Q: The target is YhjD, from Bacillaceae, with this sequence: MRYLNEDELRLASRFLFLSMAITVIKQDLELIEQEKIFKIKEPYLRLLQKMQHVATIERRHLRKQMTDQHLQVITYEKTDSFTSFLFICKGKEEKRNYFNPAIRKKVEIIIHELMQTVAAPSRV

The starting nanobody, numbered sequentially rather than by an antibody scheme, is: QVQLQESGGGLVQAGGSLRLSCTTSGFTPNIIEMSWFRQAPGEEREFVGAIDWRGSDAYYADSVKGRFTISRDNAKNTFYLQMNSLKTEDTAVYYCAAISRTDDDDDPGGNKLYWGQGTQVTVSS

The two are predicted to dock like this:
Amino acid sequence: MRYLNEDELRLASRFLFLSMAITVIKQDLELIEQEKIFKIKEPYLRLLQKMQHVATIERRHLRKQMTDQHLQVITYEKTDSFTSFLFICKGKEEKRNYFNPAIRKKVEIIIHELMQTVAAPSRV
Amino acid sequence: QVQLQESGGGLVQAGGSLRLSCTTSGFTPNIIEMSWFRQAPGEEREFVGAIDWRGSDAYYADSVKGRFTISRDNAKNTFYLQMNSLKTEDTAVYYCAAISRTDDDDDPGGNKLYWGQGTQVTVSS
């Protein structure tokens, strides 16, 4: 029986947590649009919109790479404490069980990376 | 809603052949892969083989390579598992599975796995 190699696992994991980060950003955009407590919304909305755009481009690229390798991620089971995913690649199967607070931290790291990316001046 | 139904299971002597069918119904999702799995009593589920729904690239577990062949008939919404040179260790419930792309927020990986009910294959010595 063969497990996913390091590159396959890294690719699938990045896609998974980036997808969750996109959902969080989408939800935050909706909340900020509705809230009246901000005196000035535009910089925050623009920041999140740029993050969403960059993340969506990366996710599309990752999905193409995964499709080319027959690499799939499936939500297997979700409980109060854990979420498990099944990673499948050409007959290789790997079930990964994540502690839900650890998922939150992985998503937070990606959101932080996105914030840094869109805040940085463009470079060659 | 996607539904998968296996058929063609039964009792066969070792060295014999059997063809399983998996028919899809209620099918509008973007299916990207169809696969066969099997499970013997008290054992973990084992991958048998799969075929890319958009292409014709099939691949197999080492234990069945050279003996089993997967094919599909898109006109009939059916894919097949041709099992040749059957051994007693091939005895199991065989499951058809489909992976489709989904836009459900509860599936952050972007895919959903569907299972058939299974069909029993028994290989006697």

A: Every structure and outcome here comes from computational prediction, not from measurement.

Q: With the starting design as the baseline, does editing the binder with E33->S + G109->F leave binding intact?

A: No, it is predicted to impair binding severely. The binder's E33, in CDR1, has no steady contact, while G109, in CDR3, grazes the target's F15, L16, R63 and V73. The mutant cannot be placed reliably. A phenyl ring may be too bulky where glycine sat, though the two edits cannot be separated.

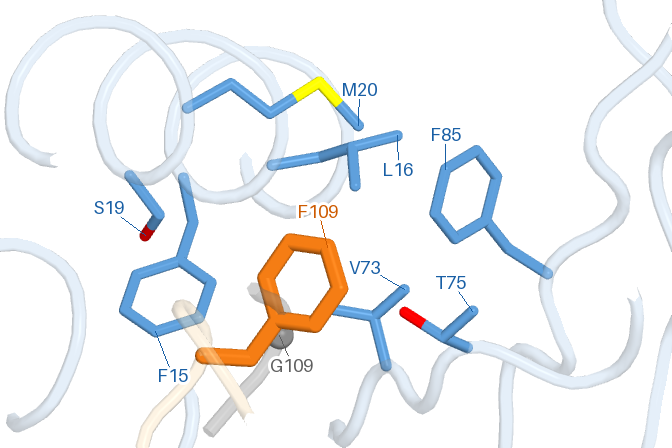
G109->F is shown with the old side chain in gray, the new one in orange and target residues, including F15, L16 and V73, in blue. Only one of the repeated predictions is pictured each time, with dashes for its possible hydrogen bonds; the description keeps to bonds found in a majority of the models.

Q: Relative to the baseline, would D52->R + L113->K be expected to raise or lower binding?

A: Lower it, most likely. The binder's D52, in CDR2, rests against target H70, and its L113, in CDR3, against target I74. No trustworthy pose emerges for the mutant, so a cost from disturbing either contact is only an inference.

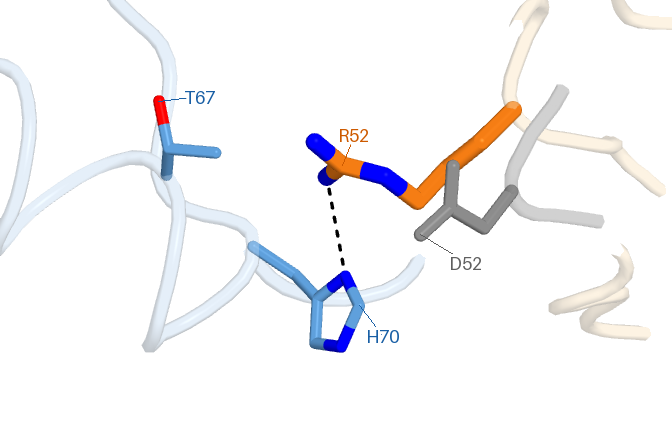
D52->R is shown with target T67 and H70.

Q: Weaker or stronger: the binder with D57->I + G109->A?

A: Stronger, by prediction, and this becomes the baseline. A109 packs against the target's strand residues V73 and I74, suggesting that a methyl group fills space glycine left empty. I57, in CDR2, brushes target H70, whereas D57 had no steady partner. Either edit may contribute.

Elsewhere, binder R45 gains a salt bridge to target E93, and binder F47 and Y59 settle against target K90 and H70, respectively. Binder F37 loses its packing with target E93, as does binder I99 with target I74.

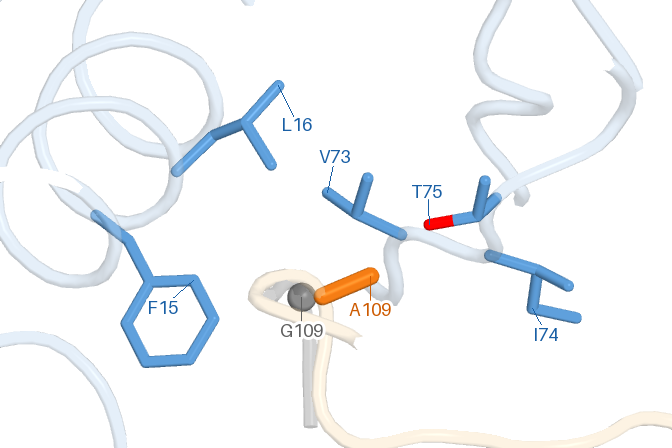
G109->A is shown with target L16, V73 and I74.

Q: Does D106->N + L113->R leave binding intact?

A: Yes, and it improves predicted binding, so both edits carry forward. R113 keeps leucine's contact with target I74 and adds a salt bridge to target E93. Arginine's hydrocarbon stem and charged tip plausibly suit this mixed surface, although the edit is not tested alone. Binder position 106, also in CDR3, has no steady contact before or after, but neighbouring D105 gains a backbone hydrogen bond to target T23.

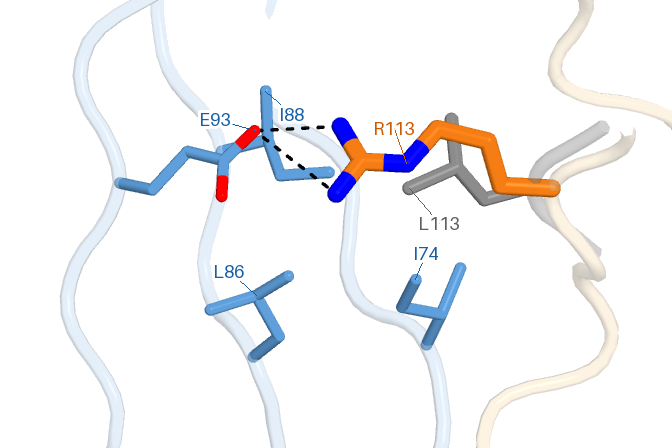
L113->R is shown with target I74, L86, I88 and E93.

Q: Would R101->D + R113->S be expected to raise or lower binding?

A: Lower it sharply, most likely. R101, in CDR3, lies against target R63 despite their like charges and hydrogen-bonds to target T67. Aspartate might seem a better match, but it is much shorter, and serine at 113 cannot form the salt bridge to target E93. Without a dependable mutant pose, the cause stays uncertain.

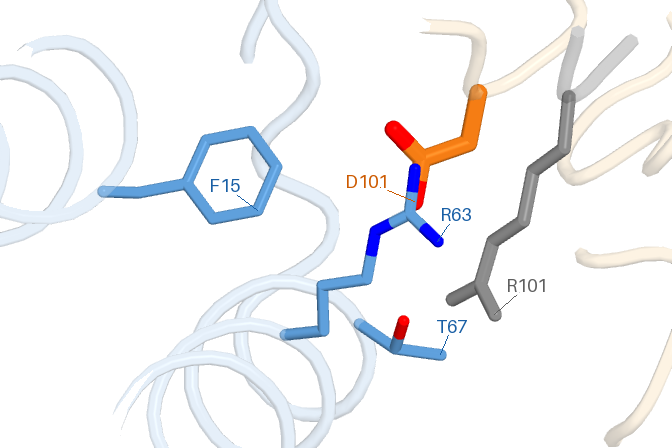
R101->D is laid onto the earlier design's pose beside target F15, R63 and T67.

Q: Weaker or stronger: the binder with A109->P + N111->S?

A: Stronger in the prediction, making this the new baseline. P109 retains the packing with target V73 and I74, extends it to L16 and F85, and makes a backbone hydrogen bond to target R59. Its compact ring may fill this hydrophobic patch while stiffening CDR3.

S111 gives up asparagine's hydrogen bond to the backbone of target V73 and only skims that strand, while binder R101 loses its bond to target T67. The contacts point toward proline, but the gain belongs to the pair.

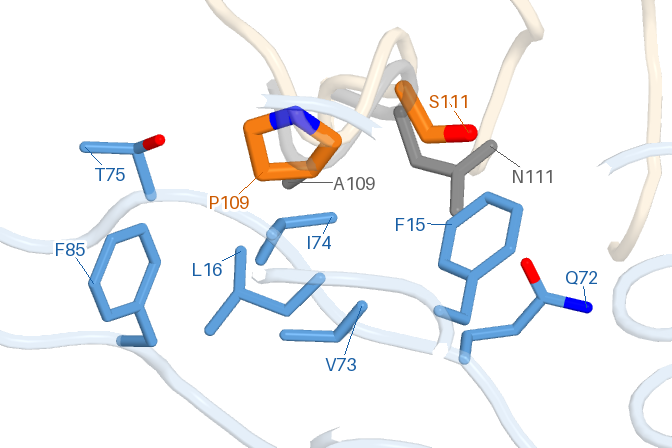
A109->P + N111->S is shown with target L16, Q72, V73, I74 and F85.

Q: Does D52->E + R113->L leave binding intact?

A: No, predicted binding falls steeply. Binder D52 now only grazes target H70, while R113 pairs with target E93, which leucine cannot do. The mutant has no convincing placement. Since earlier baselines tolerate L113, the longer acid at 52 may share the blame.

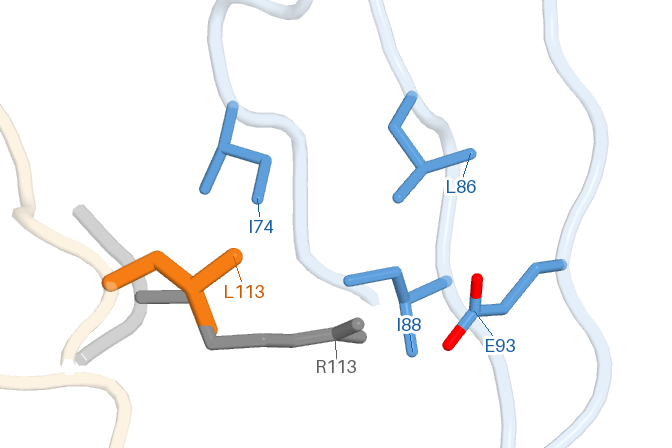
R113->L is laid onto the earlier design's pose beside target I74, L86, I88 and E93.

Q: Should Y59->T + K112->S raise or lower binding relative to the baseline?

A: Lower it, the prediction suggests. Y59, in CDR2, hydrogen-bonds to target H70 and lies against both H70 and K90. Threonine keeps only K90, probably for lack of reach. Binder position 112, in CDR3, skims target I74 either way. Binder D107 also loses its hydrogen bond to target T75. A new salt bridge from binder D105 to target R59 and packing of binder P108 against target T23 apparently do not compensate.

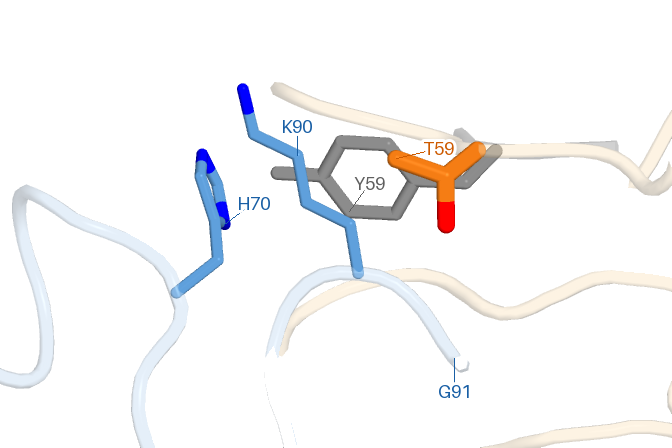
Y59->T is shown with target H70, K90 and G91.

Q: Weaker or stronger: the binder with Y59->Q + R101->E?

A: Weaker, as modelled. Q59 still meets target H70 and K90 but lacks tyrosine's hydrogen bond, and binder P109 trades target F85 for F15. Yet E101 replaces a like-charge contact with salt bridges to target R59 and R63, binder R54 pairs with target D68, and binder P108 gains a backbone hydrogen bond to target T75. The contacts do not readily explain the decline.

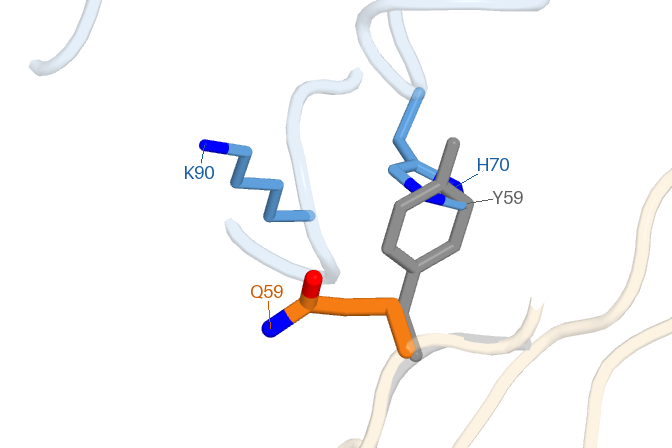
Y59->Q is shown beside target H70 and K90, with the old binder laid onto the new pose.

Q: Does E33->D + P108->M leave binding intact?

A: No, a large loss is predicted. P108, in CDR3, sits against the target's helix at S19 and M20, whereas methionine only brushes T23 and T75. Binder D105 loses its backbone hydrogen bond to target T23 and its salt bridge to K26, and binder D107 lets go of target T75. Proline may be holding this loop in shape. Meanwhile, the edit at 33 exchanges a faint touch on target I88 for a hydrogen bond to Q72.

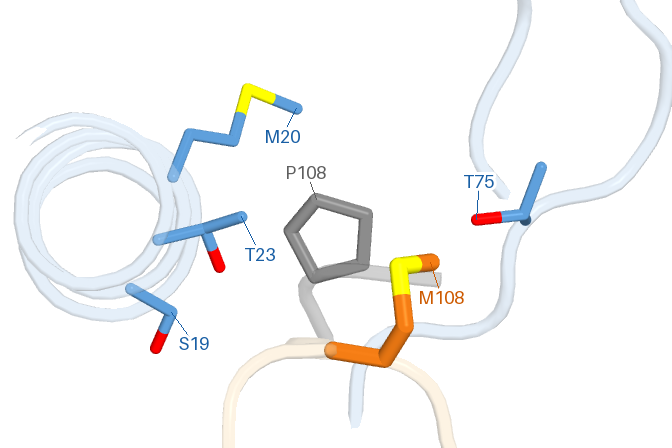
P108->M is shown with target S19, M20, T23 and T75.

Q: Would E33->K + I99->R be expected to raise or lower binding?

A: Lower it greatly, most likely. In the baseline, I99 in CDR3 leans on target Q72, and E33 grazes target I88. The mutant finds no reliable pose. Long, positive side chains may be hard to accommodate against these strands, but neither edit is isolated.

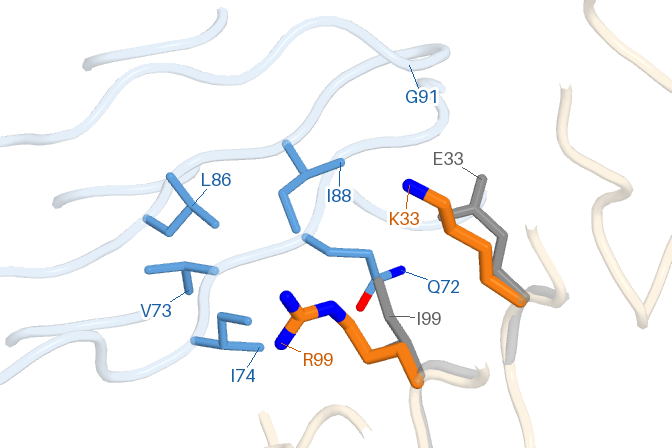
E33->K + I99->R is laid onto the earlier design's pose beside target Q72, I74 and I88.

Q: Weaker or stronger: the binder with R101->F + D103->A?

A: Much weaker, by prediction. F101 still lies against target R63, without the like charge, but A103 drops the salbridge that D103, in CDR3, makes to that same arginine. Binder D107 and P109 also lose target T75 and F85, respectively. Relieving the repulsion may be worth less than these contacts.

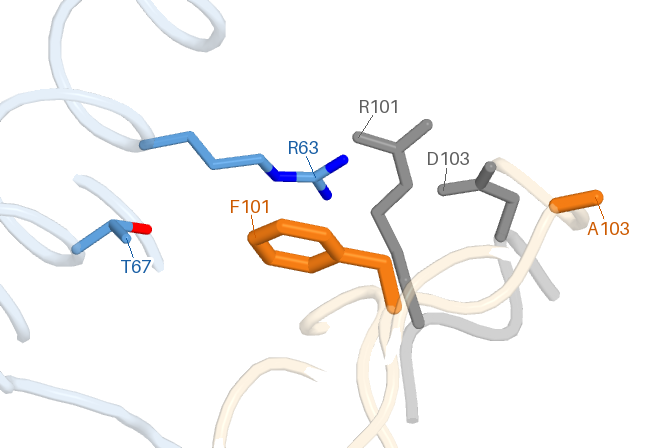
R101->F + D103->A is shown with target R63 and T67.

Q: Does P108->W + P109->L leave binding intact?

A: No, it badly impairs modelled binding. W108 keeps target S19 and M20, adds packing with L16, T23 and F85, and makes a backbone hydrogen bond to S19. L109 keeps proline's hydrophobic partners, and binder F37 regains target E93.

However, the hydrogen bonds from binder positions 109, 105 and 107 to target R59, T23 and T75 disappear. The loop shape set by the prolines may matter more than extra bulk.

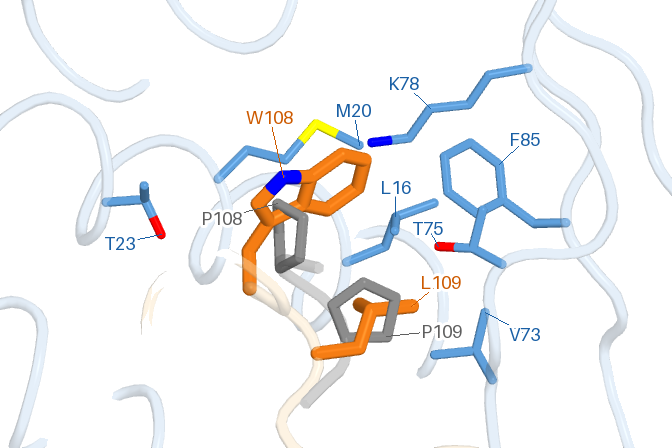
P108->W + P109->L is shown with target L16, M20, T23, V73 and F85.

Q: Relative to the baseline, would D52->K + R54->V be expected to raise or lower binding?

A: Lower it, most likely. These CDR2 positions explain little directly: K52 grazes target Q72 as well as H70, and position 54 has no steady partner either way. The cost may be indirect, since binder D105 and D107 lose target K26 and T75, even as binder E33 gains a hydrogen bond to target Q72 and binder P108 meets target T23.

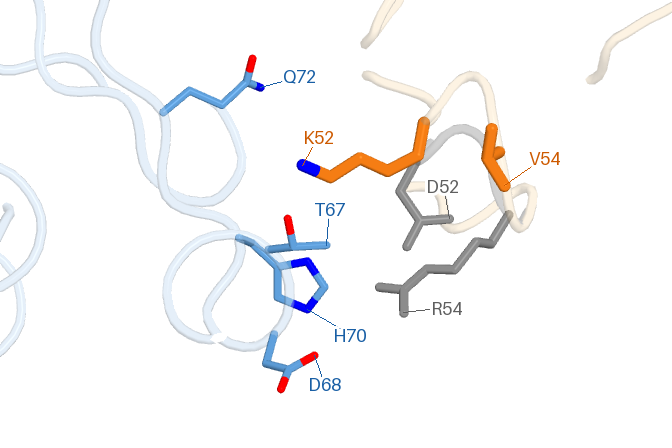
D52->K + R54->V is shown with target T67, D68, H70 and Q72.

Q: Weaker or stronger: the binder with D105->P + R113->L?

A: Far weaker, as computed. The edits remove the charges that pair with target K26 on the helix and target E93 in a loop. Losing both anchors could explain why the mutant cannot be positioned with confidence.

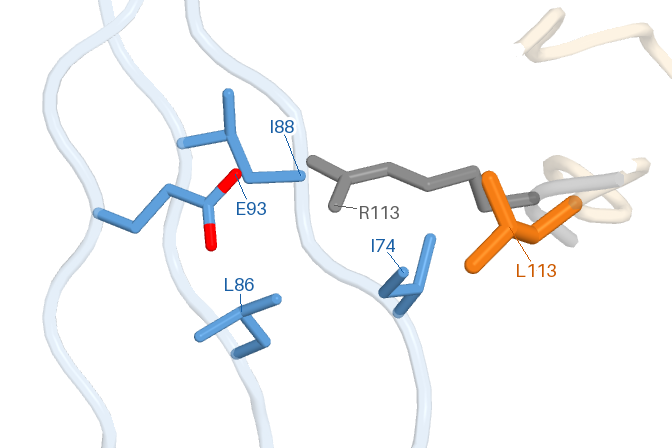
R113->L is laid onto the earlier design's pose near target I74 and E93.

Q: Does D105->P + S111->N leave binding intact?

A: No, it is expected to impair binding severely. P105 only brushes target T23, without aspartate's backbone hydrogen bond or its salt bridge to target K26. Proline has neither a backbone NH nor a charge, which may explain this. N111 skims the target strand as serine did, without recovering its earlier bond to V73, and binder Y59 loses its hydrogen bond to target H70.

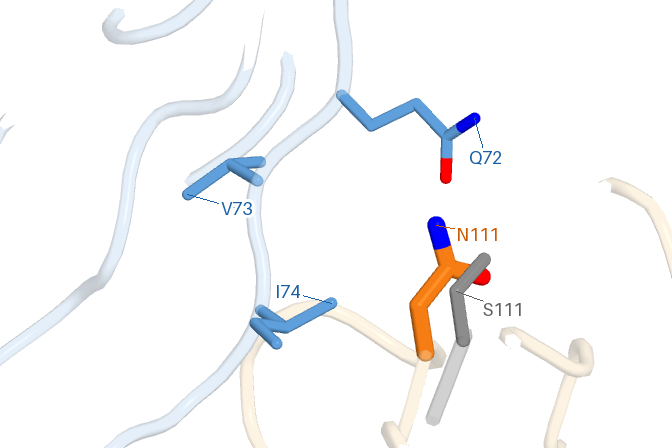
S111->N is shown with target Q72, V73 and I74.

Q: Would I32->G + D105->S be expected to raise or lower binding?

A: Lower it by a wide margin, most likely. Glycine removes the packing of I32, in CDR1, against target Q72. S105 leaves target T23 and K26 for glancing contact with R59 and R63. The pose shifts, and binder I99, R101 and D107 lose their holds on target Q72, R63 and T75, although binder E33 gains a hydrogen bond to Q72. Both replaced side chains may help keep the binder aligned.

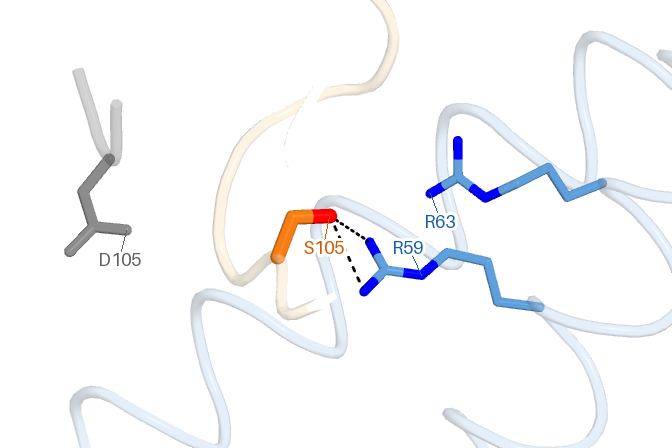
D105->S is shown beside target R59 and R63, with the old binder laid onto the new pose.

Q: Weaker or stronger: the binder with R54->Y + R101->Q?

A: Much weaker, the prediction says. Binder position 54 still has no steady contact, while Q101 merely grazes target R59 and R63 instead of resting against R63. The binder shifts, its Y59 losing the hydrogen bond to target H70 and its D105 the links to target T23 and K26. Arginine may help seat the loop despite its charge, though Y54 could also be responsible.

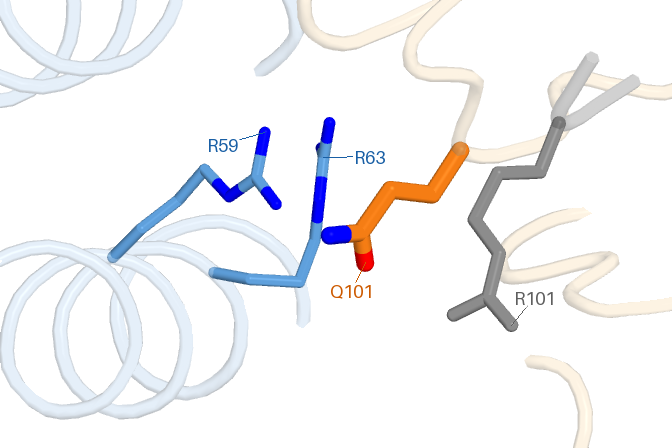
R101->Q is shown with target R59 and R63.

Q: Which design comes out best overall?

A: The one carrying D57->I + D106->N + G109->P + N111->S + L113->R. It is predicted to bind far better than the start, with moderate confidence in the modelled interface.

Its sequence is: QVQLQESGGGLVQAGGSLRLSCTTSGFTPNIIEMSWFRQAPGEEREFVGAIDWRGSIAYYADSVKGRFTISRDNAKNTFYLQMNSLKTEDTAVYYCAAISRTDDDNDPPGSKRYWGQGTQVTVSS

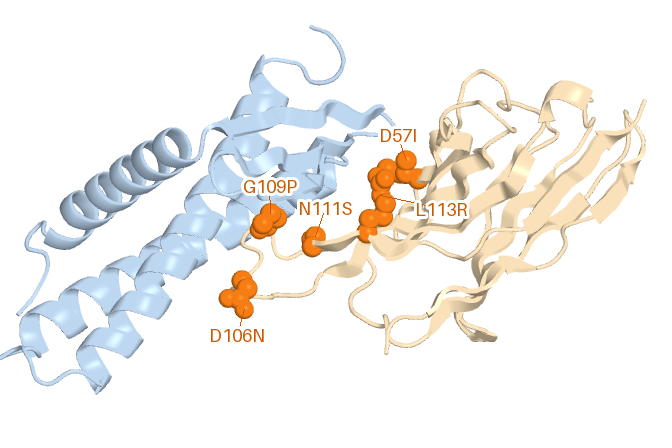
The whole final complex is shown with the target in pale blue, the binder in pale orange and the side chains that differ from the start as orange spheres.

Q: What does this target want from a binder?

A: The predictions favor an interface carried mainly by CDR3. At its centre are compact, rigid residues: P108 against target S19 and M20, and P109 against target L16, V73, I74 and F85. Around them, they favor acids at binder 103 and 105 for target R63 and K26, a hydrogen-bonding D107 for target T75, and arginine at 113 for target E93.

Hydrophobic I32 and I99 on the binder support target Q72, its aromatic Y59 spans target H70 and K90, and its framework F47 rests on target G91.

The predictions disfavor mutants with larger side chains at binder 108 or 109, or without the charges at 103, 105 or 113. Every mutant replacing binder E33, D52, Y59 or R101 also fares worse, even when the new charge looks more complementary. Because the edits come in pairs, these preferences are inferences, but they suggest avoiding extra packing or salt bridges that come at the expense of the existing hydrogen bonds and loop shape.